# Reviewing a nanobody interface on an HflD homolog

This site asks a binder to solve two chemical problems at once: cover a largely hydrophobic patch between helices, and satisfy the backbone groups and acidic side chains of an adjoining loop. The target is a gammaproteobacterial homolog of the high frequency lysogenization protein HflD, and the binder is a 120-residue nanobody. Nothing here is measured in a lab, as both the structures and the effect of each swap are computed.

Target sequence: MSRRRHHQRNKCIMDMSVKNNKAMALAGLLQCGHLVSGIARNGLVAEDSMAGSLASIFVTNPDETVDVYRNGTGVRTGLRLILEILENGNYAEHSEAIRYSHTLIKLEKRLRSKPEILHRVGAGISDIEKHRTLRELAANSEEIQERLSSLYEHTLSAVEPRIRVLGLQKHLRNEKNTNRIRSLLLAGLRSAVLWRQLGGTLPGLILGRRSIVESAHKVSKFIN

Starting nanobody: QVQLQESGGGLVQPGGSLRLSCAASGSISIVLGIGWYRQTPGNQRELVATINNDGGINYADSLKGRFTISRENAENTVYLQMNSLKPEDTAIYYCKYSKFAGWGDEKDYWGQGTQVTVSS

Numbering is sequential along each chain, with no antibody numbering scheme. In the starting model, W103 of the binder's CDR3 loop lies against target I57, V121, G122, I125, L186, L189 and R190. Binder K99 and G102 meet the target loop spanning T60 to E64. All swaps are in the binder.

## CDR3 at the helix face

The first variant is F100Y, at a CDR3 phenylalanine that rests on target Q197. Its predicted affinity, set against the starting design, comes out ahead. The tyrosine keeps that contact, reaches target L194 and hydrogen bonds to target R190. The added hydroxyl probably helps by giving the ring a polar partner, and F100Y becomes the running best.

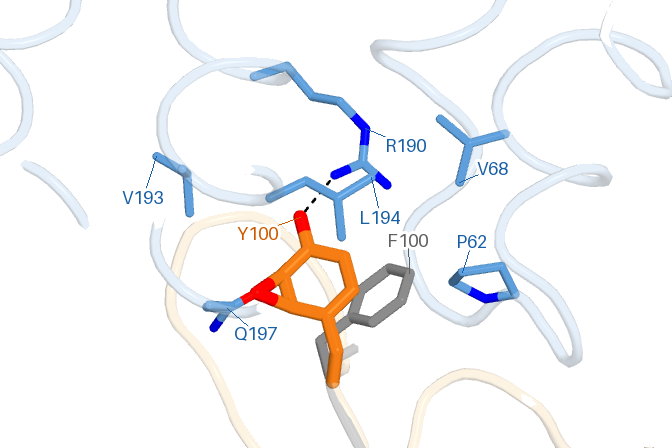
F100Y near target R190, L194 and Q197, with the old side chain in gray, the new one in orange and target residues in blue. These views use one predicted model apiece and draw its polar contacts as dashes; the discussion ignores those that don't recur across predictions.

## CDR1, CDR2 and the margins of the site

I30R+N53S+Y100H replaces that tyrosine, a CDR1 isoleucine now lying on target P62, and a CDR2 asparagine that grazes target V18. Per the run, the combination appears to compromise predicted binding. No reliable pose emerges. Losing nonpolar surface at positions 30 and 100 is a plausible cause, but the swaps cannot be separated.

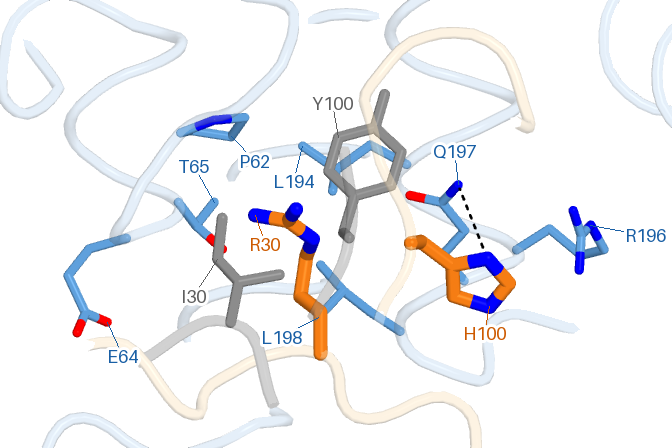
I30R and Y100H, with target P62, E64, T65, L194 and Q197.

In S29E+N52T, the old CDR1 serine hydrogen bonds to target E64 and the backbone of target T65, while binder N52 has no lasting contact. With this pair, the modelled complex seems more loosely bound. The pose is uncertain, so contacts cannot say why. A glutamate close to target E64 might be unfavorable in this particular arrangement of the loops.

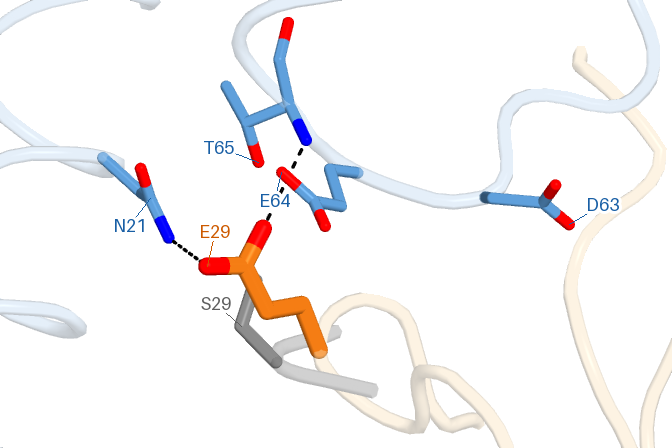
S29E beside target N21, D63, E64 and T65.

N53K alone changes the asparagine that skims target V18. If it is introduced into the binder, binding is predicted to stay about the same. The lysine only brushes target Q197. Binder S29 gains a hydrogen bond to target N21, while binder L32 comes away from target Q197. These shifts may cancel, and F100Y remains the running best.

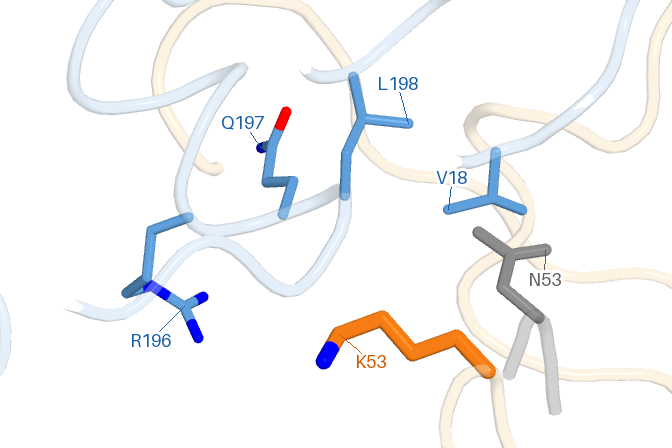
N53K with target V18, R196, Q197 and L198.

I30R+D105Y again replaces the isoleucine on target P62, along with a CDR3 aspartate that has no consistent partner. In this variant, the binder's predicted hold on the target is weaker, and its placement is unclear. Both arginine variants fare poorly, which suggests that a long, charged side chain suits position 30 badly, though neither tests it alone.

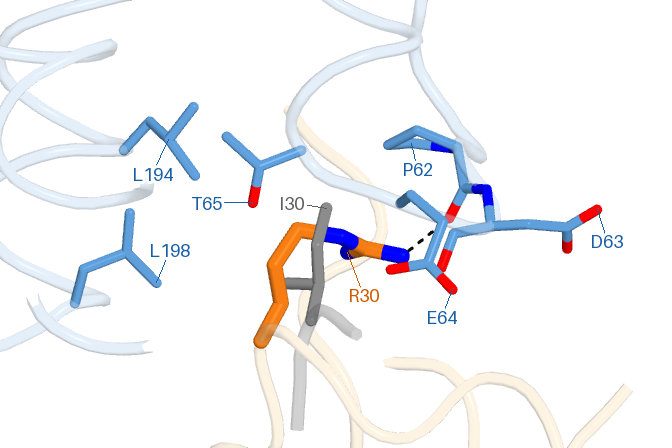
I30R among target P62, D63, E64, T65, L194 and L198.

## The CDR3 tip and the target loop

G104Y replaces the glycine after binder W103, which makes only glancing contact with target L118. It seems that G104Y, when placed in the running best, is unfavorable to predicted binding. There is no dependable pose to inspect. Glycine allows backbone angles that other residues resist, so the loop may need its flexibility or small size to seat the tryptophan.

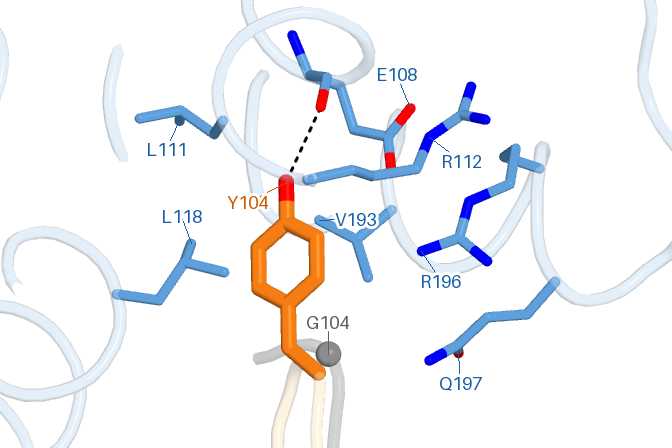
G104Y with target L111, R112, L118, V193 and R196.

Y100D+G102L+G104L changes that glycine, the tyrosine bonded to target R190, and binder G102, which shares a backbone hydrogen bond with target T60. The predicted affinity of this variant, set against the running best, comes out far behind. The model cannot place it with confidence. Leucines on both sides of binder W103 could crowd the tip, while aspartate gives up the ring's packing surface.

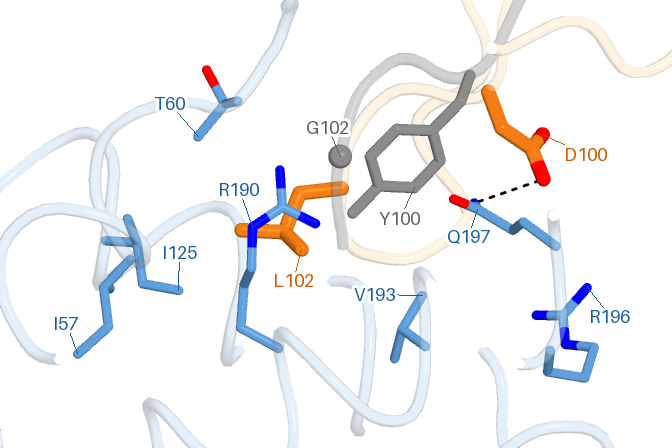
Y100D and G102L, with target I57, T60, R190 and Q197.

Y100G+G102L removes the side chain on target R190, L194 and Q197 and enlarges the glycine beside target T60. Per the run, the pair appears to reduce predicted binding, again without a settled pose. The drop is smaller than in the preceding variant, consistent with a cost from G104L, although position 100 also differs.

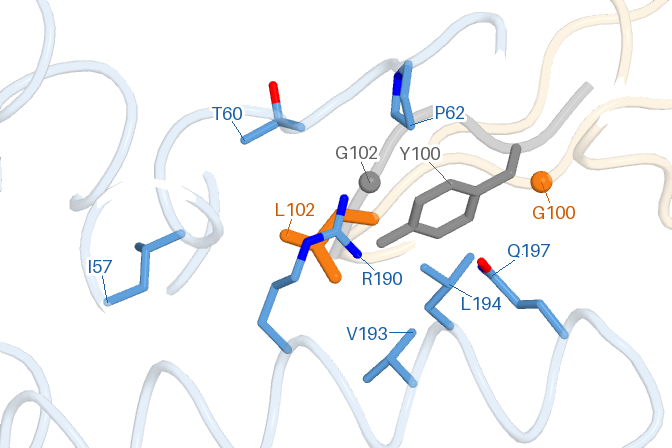
Y100G and G102L, with target T60, P62, R190, L194 and Q197.

K99S shortens a lysine that forms a salt bridge with target D63 and a hydrogen bond to the backbone of target P62. With K99S, the modelled complex seems more loosely bound, and no trustworthy pose results. Serine is probably too short to reach the loop's oxygen atoms as lysine does.

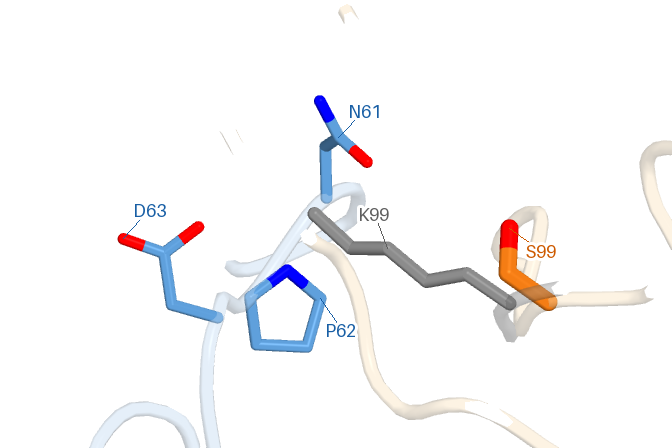
K99S beside target N61, P62 and D63.

## CDR1 between the loop and the helices

S27R+I30T replaces a CDR1 serine at the edge of target D63 and E64, and the isoleucine on target P62. If both are introduced, binding is expected to stay about the same. The arginine forms a salt bridge with target D15. The threonine contacts target P62 and E64 and hydrogen bonds to the backbone of that proline. The new polar bonds may only repay the cost of displacing water, and F100Y stays the running best.

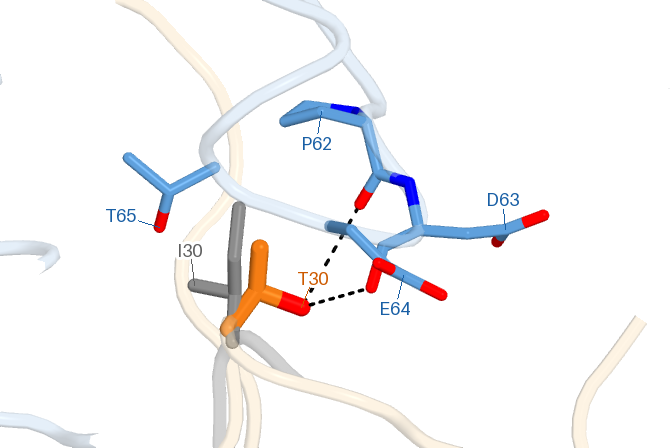
I30T beside target P62, D63, E64 and T65.

S29E+I30L+Y100L+A101L spans CDR1 and CDR3. The old serine bonds to target E64 and T65, the isoleucine lies on target P62, the tyrosine bonds to target R190, and the alanine skims target T60 and N61. In this variant, the binder's predicted hold is stronger, and all four swaps carry forward.

Binder E29 hydrogen bonds to target N21 and T65 and, like binder L30, rests against target L198. Binder L100 keeps contact with target Q197 and adds a backbone hydrogen bond to it. Binder L101 lies on target N61, which also gains a hydrogen bond from binder Y109. The gain comes despite losing the tyrosine's bond to target R190 and the lysine's salt bridge with target D63, so neither seems essential. No single swap can take credit, but the leucines may support an arrangement that accommodates the glutamate, unlike S29E+N52T.

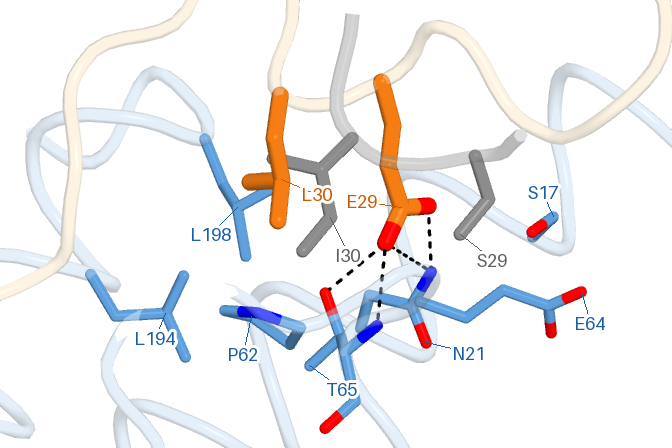
S29E and I30L, with target N21, E64, T65, L194 and L198.

## CDR2 and the flanks of CDR3

N52T+N53K+G102A changes two asparagines that now lack stable contacts, and the glycine bonded to target T60. It seems that this set, placed in the running best, is inconsequential for predicted binding, and it is not kept. Binder K53 bonds to the backbone of target Q197. The alanine preserves the bond to target T60 and packs against it, but binder W103 loses its contacts with target I57. Position 102 apparently has room for a methyl group, perhaps at some cost to its neighbor.

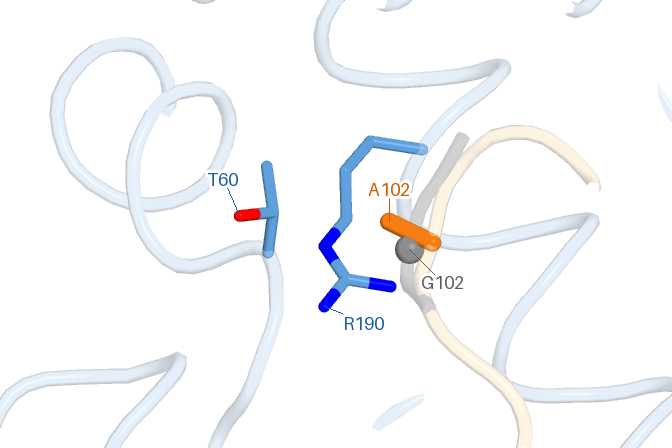
G102A with target T60 and R190.

G56I+S98T+D105G replaces two residues without lasting target contacts and an aspartate that now hydrogen bonds to target H119. The predicted affinity of this variant comes out ahead, making it the running best. None of the new residues holds a steady contact, although binder S27 gains a bond to the backbone of target D63 and binder L30 reaches target L194. The effect may be indirect, through loop shape, and cannot be assigned to one swap.

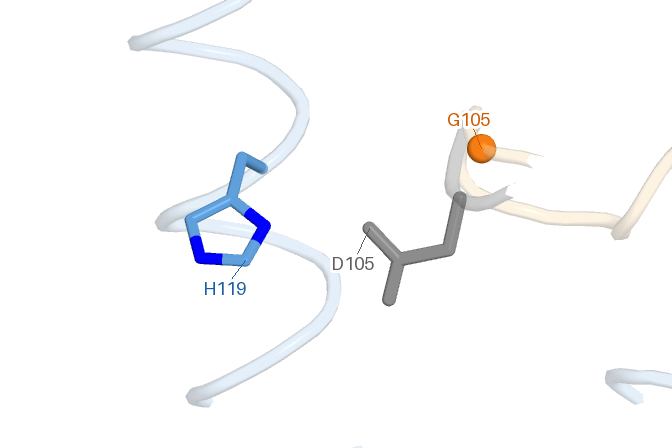
D105G near target H119.

L32K+N53K puts lysines at CDR1 and CDR2 positions that currently have no consistent partner. Per the run, the pair appears to boost predicted binding, and both carry forward. Binder K53 just grazes target Q197, K32 finds no steady partner, and binder S27 and E29 lose some contacts. The contacts do not explain the gain. N53K alone was neutral in an earlier background, which points toward L32K without isolating it.

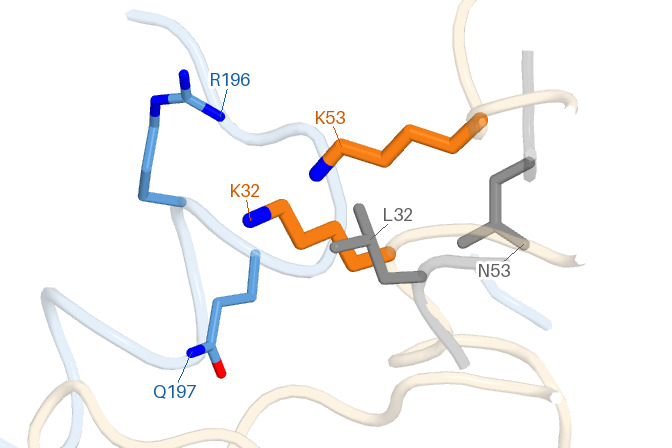
L32K and N53K, with target R196 and Q197.

G33S+G102A replaces a CDR1 glycine with no stable contact and the glycine bonded to target T60. With this pair, the modelled complex seems just as tightly bound, so the running best stands. The serine finds no partner. The alanine again keeps the backbone bond and adds packing, while binder W103 loses contact with target I57 and T60, and binder E29 sits near the like charge of target E64. Gains and losses plausibly balance.

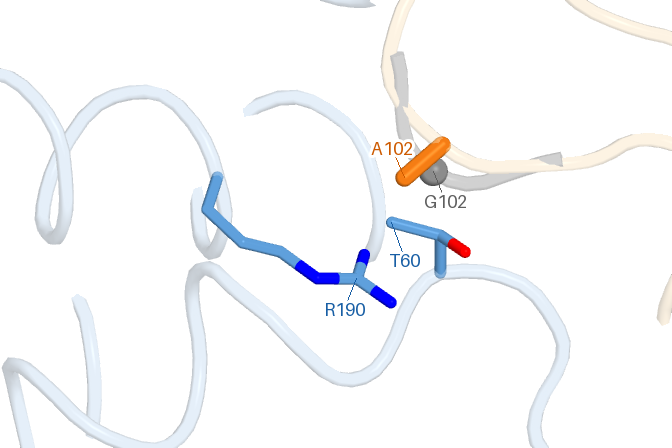
G102A alongside target T60 and R190.

## What the target wants from a binder

The best design overall carries S29E+I30L+L32K+N53K+G56I+S98T+F100L+A101L+D105G relative to the start. It is predicted to bind far better than the starting nanobody, with moderate confidence in the modelled interface.

Final nanobody: QVQLQESGGGLVQPGGSLRLSCAASGSIELVKGIGWYRQTPGNQRELVATINKDGIINYADSLKGRFTISRENAENTVYLQMNSLKPEDTAIYYCKYTKLLGWGGEKDYWGQGTQVTVSS

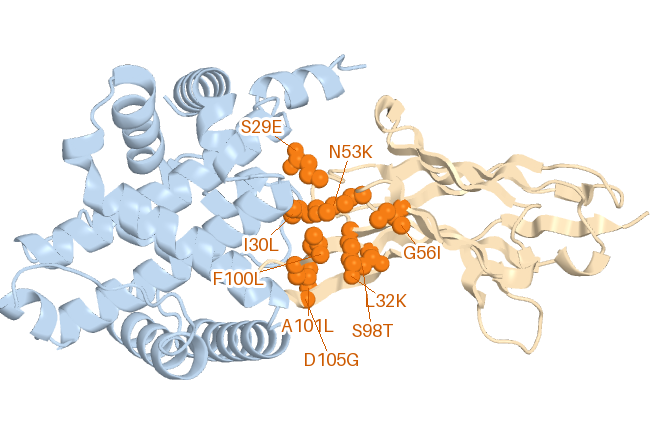
The final complex, with the target in pale blue, the binder in pale orange and side chains that differ from the start as orange spheres.

The predictions favor a large aromatic residue in the helical patch around target I57, V121, I125, L186 and L189. Binder W103 fills this role, though it is never swapped and the case rests on its contacts. Beside it, they favor glycine or alanine at binder position 102, bonded through its backbone to target T60, and glycine at 104.

Along the target loop, the models favor a long hydrogen bond donor at binder position 99, where lysine reaches target N61 and the backbone of P62. Around target L194, Q197 and L198, they favor substantial nonpolar surface: leucine at binder position 30, and tyrosine or leucine at 100. Leucine at 101 covers target N61, and glutamate at 29 bonds to target N21 and T65, but both are supported only as part of the combined swap with the other leucines.

The predictions argue against bulk at binder position 104 and against shortening K99. Less firmly, because these swaps come only in combinations, they disfavor leucine at 102, arginine at 30, and histidine, aspartate or glycine at 100.